# A nanobody against an ArsR family regulator

The target is an ArsR family transcriptional regulator from the Terrabacteria group, and the binder is a nanobody (VHH) of 115 residues.

Target sequence: MTAQLELVETFAALGDPVRQLIVERLAEGDATVNELAALFPISLQAVSRHIKVLEAAGVVSRSRVAQSRPVHLEAASLIRTADWLEAHRLRLESRYERLDAVLEELKES

Starting design: QLQLVESGGGLVQAGGSMRLSCAASRNISKDSVGWHRQAPGKQRELVAKILRLLTGYADSVKGRFTISRDNTKNTVYLQMNSLKVEDTAVYYCAAIILRTGAEYWGQGTQVTVSS

Computed backbone of the complex, before any changes:
């Protein structure tokens, strides 16, 4: 999977309020599907489908040991999206710095 | 330590309305709060749950019950309309702290719907 496609899939997976709250909980530590489902007003099956979407995008991973199979947040995927956002912020900030310099020159002329 | 206190239960005629309150000892505005009920001889069942802007209901109460939150009072409500005899139960408030998964329960309030 290409880096651009991975980024798009990560943003798509994070573009849902249920999945955002799952990520928020997992940022504090691993949890089982049952523990995650207990937080939400939707079915266990619906939460499991959200977890599968997150897993397919590489945002979370599942343990293969024991029946509990805890869900783990993968920091690498979050870092990719944060880096993309930061790069855009820096480009915008640089454009504003150039505009400020032009405006200052105009005031002095 | 979180304390939950339910109130607002009592006797109501079928077809009537009642509002239950769950007062929390501290801010739970970002956490999962649910109403559960247990009728005599039956297992406790989830009735309604709220987490942030998400709400959900058991099929048996959809369209009749509404869960809501007043964050200024640390209180979660269950508005129960069009009550039926089968809604008779002890109603419990439960909270699950989003960040820790810690679970807290109130002592329950009796709701009795008379025919």

Residues are numbered sequentially along each chain, without an antibody numbering scheme. All structures, and the effect of every mutation, are computed rather than measured.

The nanobody sits on a largely helical surface, where target residues L21, A38, L39, F40 and P41 form a nonpolar patch beside the charged E24, R25 and E28. In the binder's CDR1, S32 lies against target L39 and hydrogen bonds to its backbone. In CDR2, K49 hydrogen bonds to the backbone of target A38 and joins L51 and L54 on the patch, while R52 touches target L21 and forms a salt bridge with E24. In CDR3, I96 covers target A38 and L39, L98 meets target E24 and L39, and R99 pairs with target E28.

Each round makes one mutation in the working design, the best-ranked binder up to that point.

## Round 1: T100Y

T100Y, compared with the starting design, is predicted to reduce affinity sharply. T100 in CDR3 only grazes target R25, yet with tyrosine the model cannot place the binder reliably. So slight a contact does not explain the loss. Threonine stays.

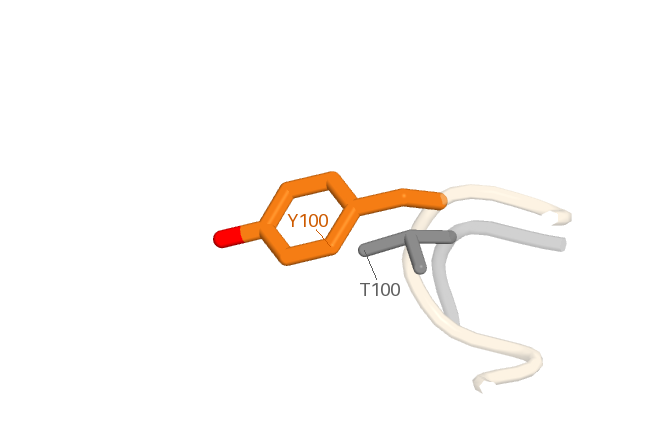
T100Y laid onto the earlier design's pose, with the old side chain gray and the new one orange; target residues, blue in the close-ups, are too distant to be drawn here. Throughout, dashed lines are the polar contacts of just the one model drawn; the text goes by what most predictions agree on, which may be fewer bonds.

## Round 2: T55I

According to the structural model, T55I increases binding to the target. This CDR2 residue just brushes target P41, whether it is threonine or isoleucine. Replacing a hydroxyl with hydrocarbon may suit the rim of a nonpolar patch, although no new contact accounts for the gain. T55I enters the working design.

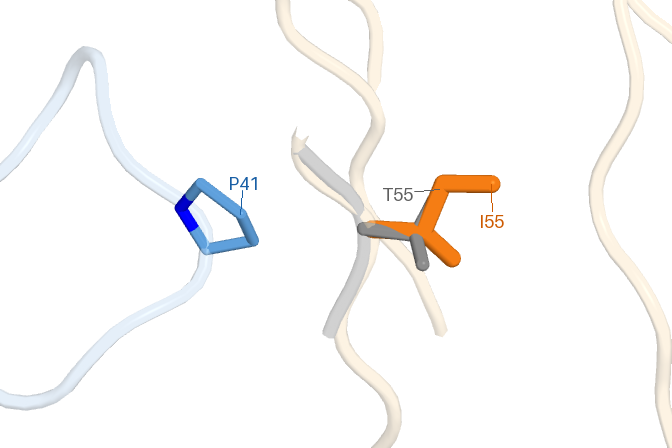
T55I beside target P41.

## Round 3: R99W

The R99W substitution greatly reduces predicted affinity. R99 in CDR3 rests against target E28 and forms a salt bridge with it, whereas the tryptophan variant has no dependable binding mode. A neutral indole cannot replace that charge pair, and its bulk may be a further burden. Arginine is kept.

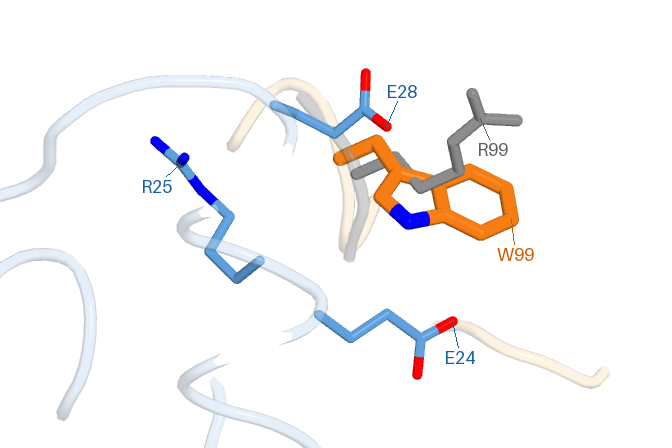
R99W with target E24, R25 and E28.

## Round 4: G56E

For the G56E variant, the computed affinity declines steeply. G56 in CDR2 makes only glancing contact with target P41, and glutamate leaves the binder's placement uncertain. There may be little room for a charged side chain here, or the loop may need the backbone freedom of glycine. The mutation is set aside.

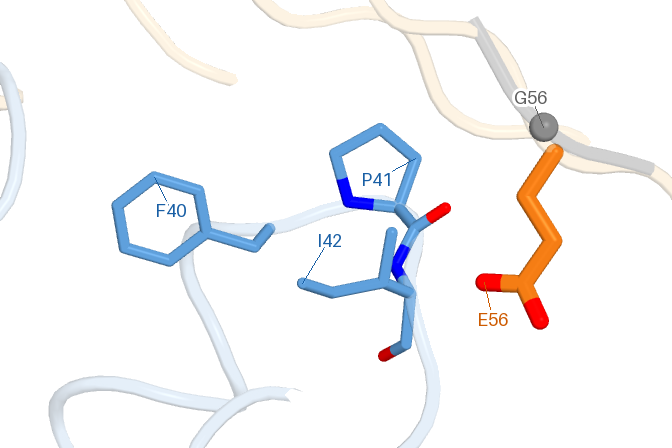
G56E with target F40, P41 and I42.

## Round 5: G101S

G101S, compared with the working design, is predicted to enhance affinity. Glycine at this CDR3 position scarcely reaches target R25, but serine forms a hydrogen bond with it. The gain plausibly comes from giving the arginine a polar partner while adding little bulk. G101S is carried forward with T55I.

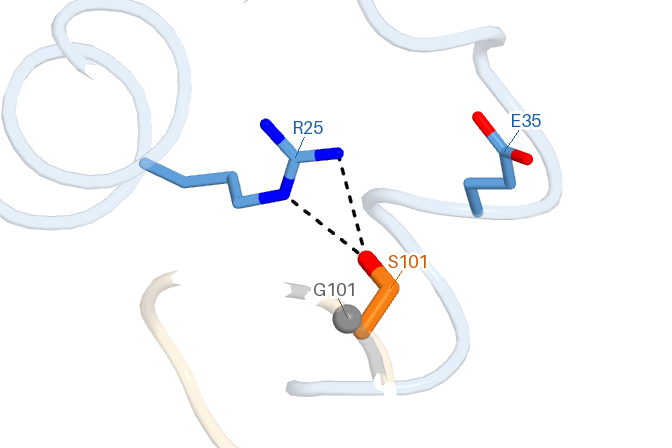
G101S with target R25 and E35.

## Round 6: L51I

In the structural model, L51I decreases binding. L51 in CDR2 spans target L21, L39 and F40, while isoleucine retains only L21. The two side chains are isomers, so shape is the likely cause: isoleucine branches nearer the backbone and presents a narrower tip. A new backbone hydrogen bond between binder L98 and target R25 does not make up the difference, and L51 remains.

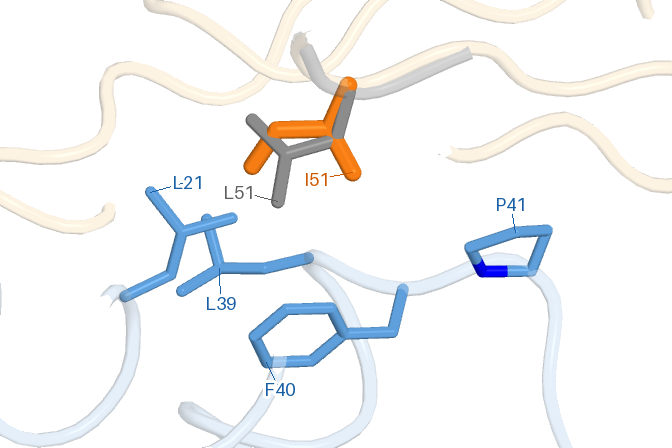
L51I with target L21, L39, F40 and P41.

## Round 7: K49Y

The K49Y substitution is expected to weaken binding severely. K49 in CDR2 both hydrogen bonds to the backbone of target A38 and lies along F40 and P41. With tyrosine, no convincing complex emerges. A rigid ring probably cannot imitate a flexible chain that ends in a hydrogen bond donor. Lysine is retained.

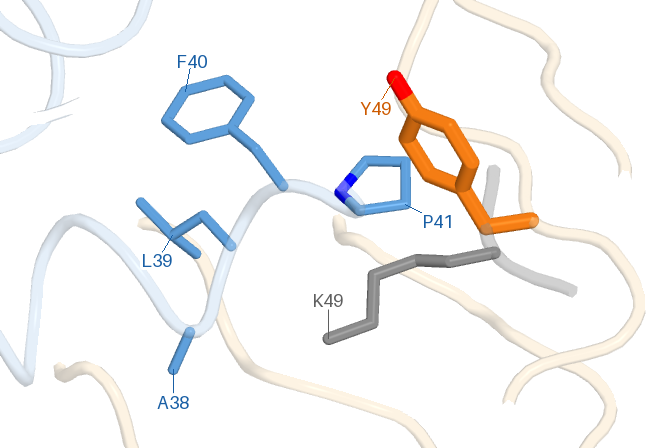
K49Y with target A38, L39, F40 and P41.

## Round 8: L54D

For the L54D variant, predicted affinity falls a long way. In the working design, L54 of CDR2 nestles against target P17, V18, F40 and P41, all nonpolar. The aspartate variant cannot be positioned with confidence, probably because a carboxylate would have to shed water there with no compensating partner. Leucine stays.

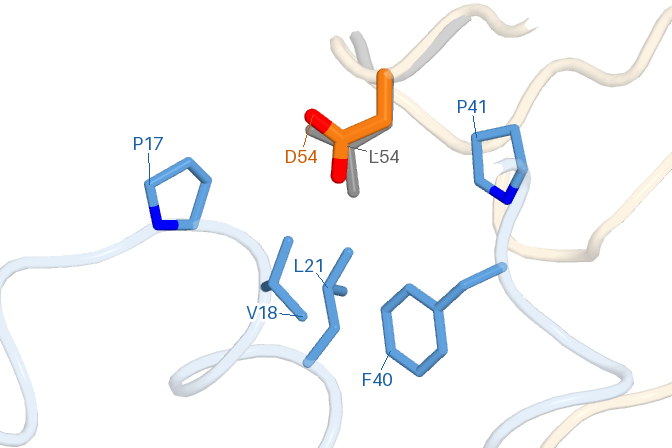
L54D laid onto the earlier design's pose, with target P17, V18, L21, F40 and P41.

## Round 9: L51K

Relative to the working design, L51K is predicted to reduce affinity drastically. Leucine's fit against target L21, L39 and F40 gives way to an uncertain complex. Lysine does worse than isoleucine, which suggests that a charge in this hydrophobic cluster costs more than imperfect shape. The mutation is dropped.

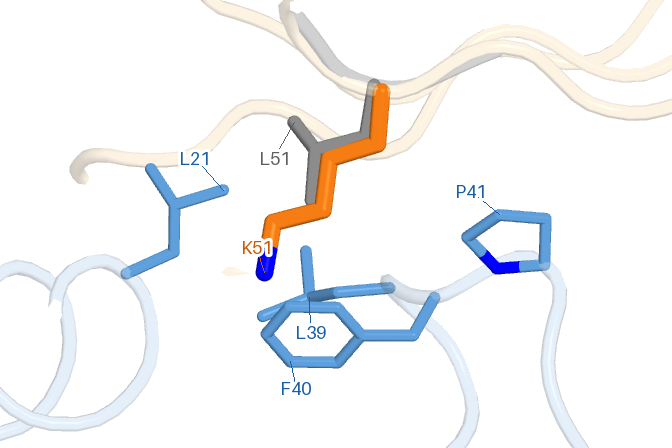
L51K laid onto the earlier design's pose, with target L21, L39, F40 and P41.

## Round 10: L51V

According to the model, L51V decreases binding. Valine still touches target L21 and F40 but no longer reaches L39, and binder L54 loses its contact with target P41. Elsewhere, binder L98 gains a backbone hydrogen bond to target R25 and binder S101 meets target E35, without offsetting the loss. The three replacements together suggest that position 51 needs leucine's reach and shape as well as its nonpolar character, and L51 is kept.

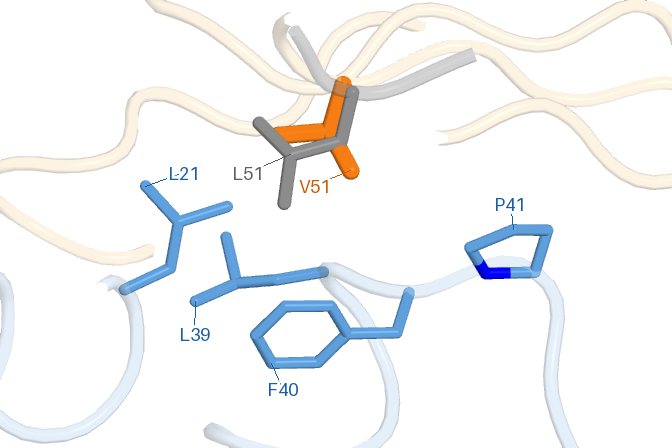
L51V with target L21, L39, F40 and P41.

## Round 11: S32K

The S32K substitution strongly reduces modelled affinity. S32 in CDR1 sits close against target L39 and hydrogen bonds to its backbone, while the lysine variant finds no reliable position on the target. Lysine can also donate hydrogen bonds, but it is probably too long for so close an approach. Serine remains.

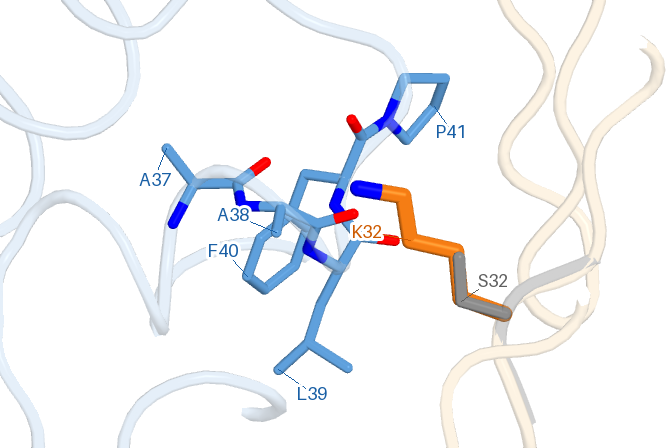
S32K laid onto the earlier design's pose, with target A37 through P41.

## Round 12: T100E

For the T100E variant, the computed affinity drops sharply. Threonine's faint contact with target R25 is not replaced by a salt bridge, and glutamate makes no consistent target contact at all. Its neighbours also lose packing, binder L98 against target E24 and binder R99 against target E28. Since tyrosine is also costly, T100 may help hold CDR3 in shape, and it is retained.

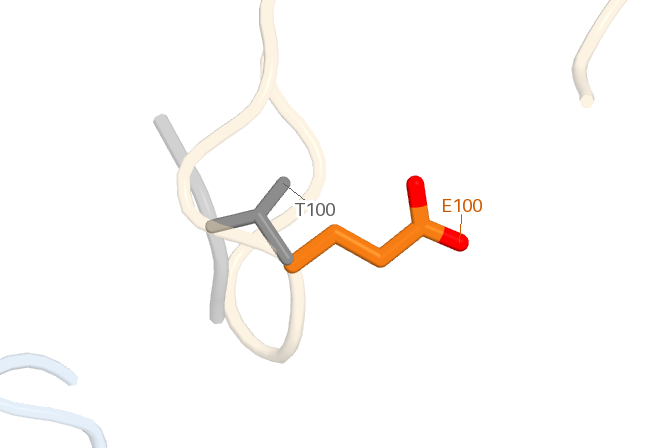
T100E, with no target residue near enough to be drawn.

## Round 13: S32D

S32D is predicted to bind far more weakly than the working design. In place of serine's hydrogen bond to the backbone of target L39, the model offers no trustworthy arrangement. With both lysine and aspartate faring badly, the site seems to call for a small, neutral side chain. S32 stays.

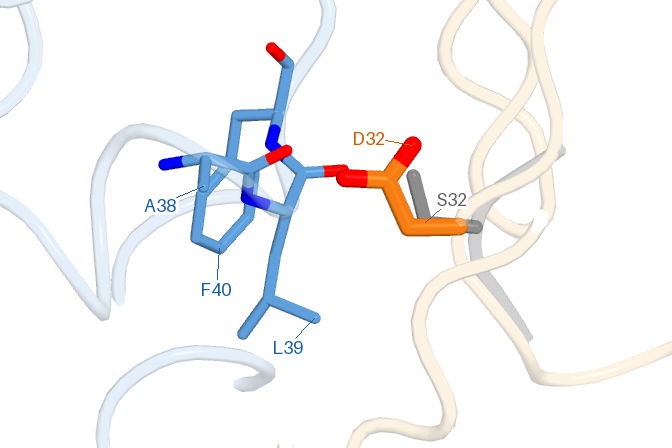
S32D laid onto the earlier design's pose, with target A38, L39 and F40.

## Round 14: L98T

The structural model indicates that L98T decreases binding. L98 in CDR3 leans on target E24 and L39. Threonine gives up both contacts and makes a backbone hydrogen bond to target R25, while the salt bridge between binder R99 and target E28 disappears. A larger nonpolar side chain may be needed to seat this part of the loop, and the mutation is not kept.

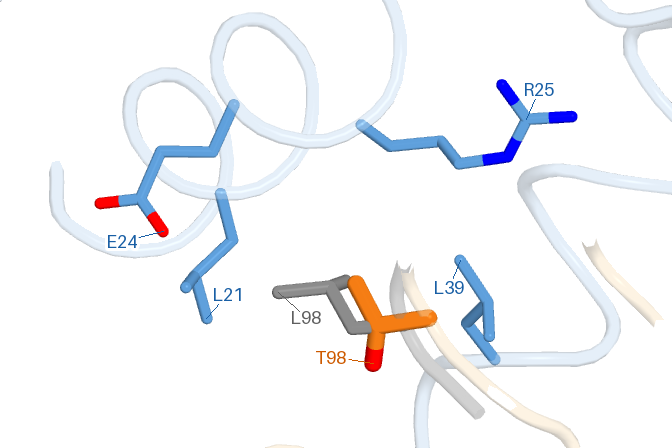
L98T with target L21, E24, R25 and L39.

## Round 15: I96S

The I96S substitution reduces predicted affinity. I96 in CDR3 covers target A38 and L39, which serine only skims, and binder L98 also loses contact with L39. The small polar residue probably leaves this nonpolar surface poorly covered. Isoleucine is retained.

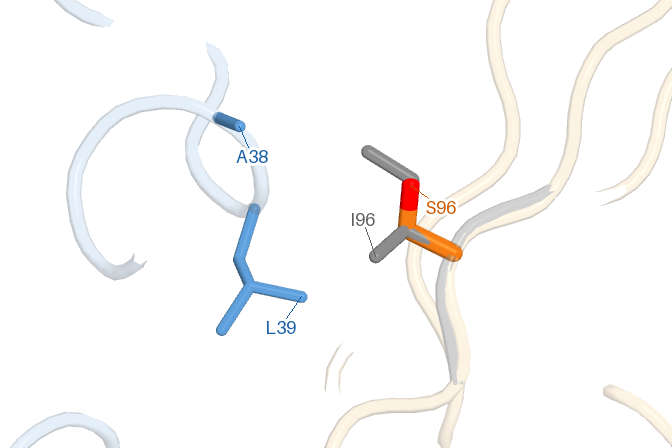
I96S with target A38 and L39.

## Round 16: R99L

For the R99L variant, the modelled affinity declines. Leucine keeps arginine's contact with target E28 and adds one with E24, but it cannot form the salt bridge. The loss is milder than with tryptophan, and both results suggest that positive charge matters beside these glutamates. R99 remains.

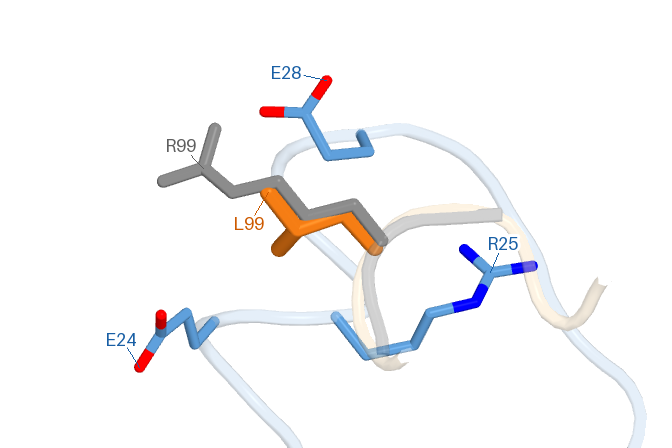
R99L with target E24, R25 and E28.

## Round 17: I96F

I96F, compared with the working design, is predicted to reduce affinity greatly. Isoleucine touches target A38 and L39, whereas phenylalanine touches only A38, and binder L98 again parts from target L39. The ring does worse than serine, which suggests a confined space where excess bulk costs more than a gap. The mutation is set aside.

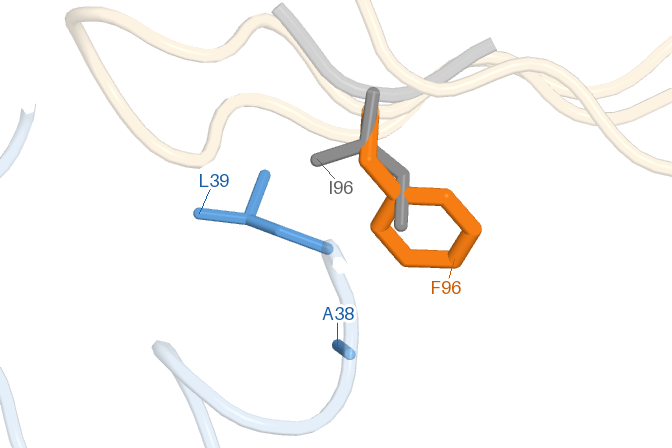
I96F with target A38 and L39.

## Round 18: S101R

According to the structural model, S101R decreases binding by a wide margin. Serine hydrogen bonds to target R25, but with arginine the binder has no well-defined placement. Crowding and repulsion between the two arginines are both plausible causes. Serine is kept.

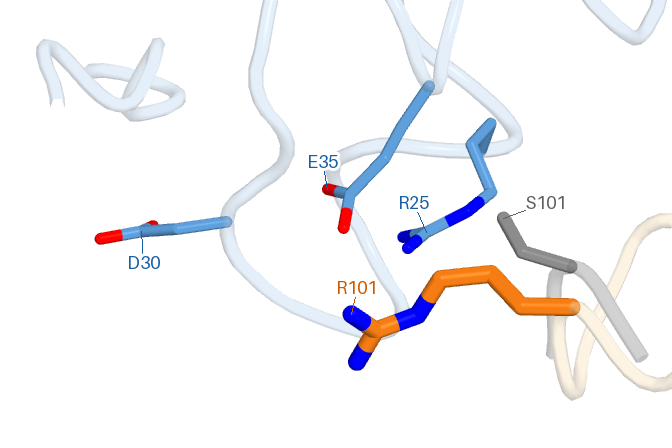
S101R with target R25, D30 and E35.

## Round 19: L98F

The L98F substitution enhances predicted affinity. Phenylalanine preserves leucine's contacts with target E24 and L39, extends to L21 and R25, and makes a backbone hydrogen bond to R25. That bond also appears in the lower-ranked threonine variant, so the gain more likely reflects the ring's broader packing. L98F joins the working design.

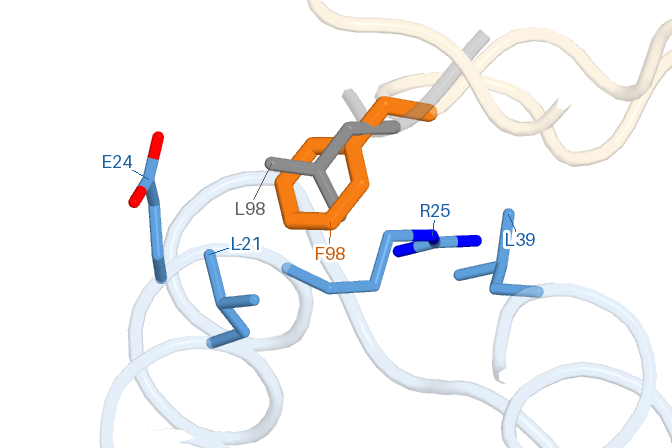
L98F with target L21, E24, R25 and L39.

## The design with T55I, L98F and G101S

The best design of the series carries T55I, L98F and G101S. It is predicted to bind far better than the starting design, and its interface is modelled with confidence.

Final design: QLQLVESGGGLVQAGGSMRLSCAASRNISKDSVGWHRQAPGKQRELVAKILRLLIGYADSVKGRFTISRDNTKNTVYLQMNSLKVEDTAVYYCAAIIFRTSAEYWGQGTQVTVSS

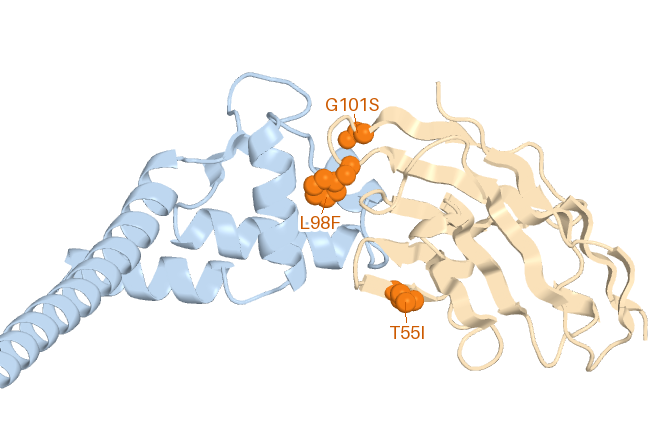
The whole final complex, with the target pale blue, the binder pale orange and the side chains that differ from the start as orange spheres.

## What this target wants from a binder

The predictions favor closely fitted nonpolar side chains over the target patch of L21, A38, L39, F40 and P41. On the binder, that means leucine at 51 and 54, isoleucine at 96 and phenylalanine at 98, with isoleucine at 55 on the rim. Fit is specific to each position: an aromatic ring is favored at 98 and strongly disfavored at 96, and even isoleucine and valine fall short at 51.

Around this core, the predictions favor polar side chains matched to their partners. Binder S32 and K49 hydrogen bond to the target backbone, a small serine at 101 engages target R25, and arginine at 99 pairs with target E28. Binder R52 keeps its salt bridge with target E24, though no mutation tests its contribution.

The changes to avoid, by these predictions, are new charges at binder positions 32, 51, 54, 56, 100 and 101, aromatic rings at 49, 96, 99 and 100, small polar residues at 96 and 98, and loss of the charge at 99. Binder G56 and T100 hardly touch the target, yet every replacement tried there carries a large predicted cost.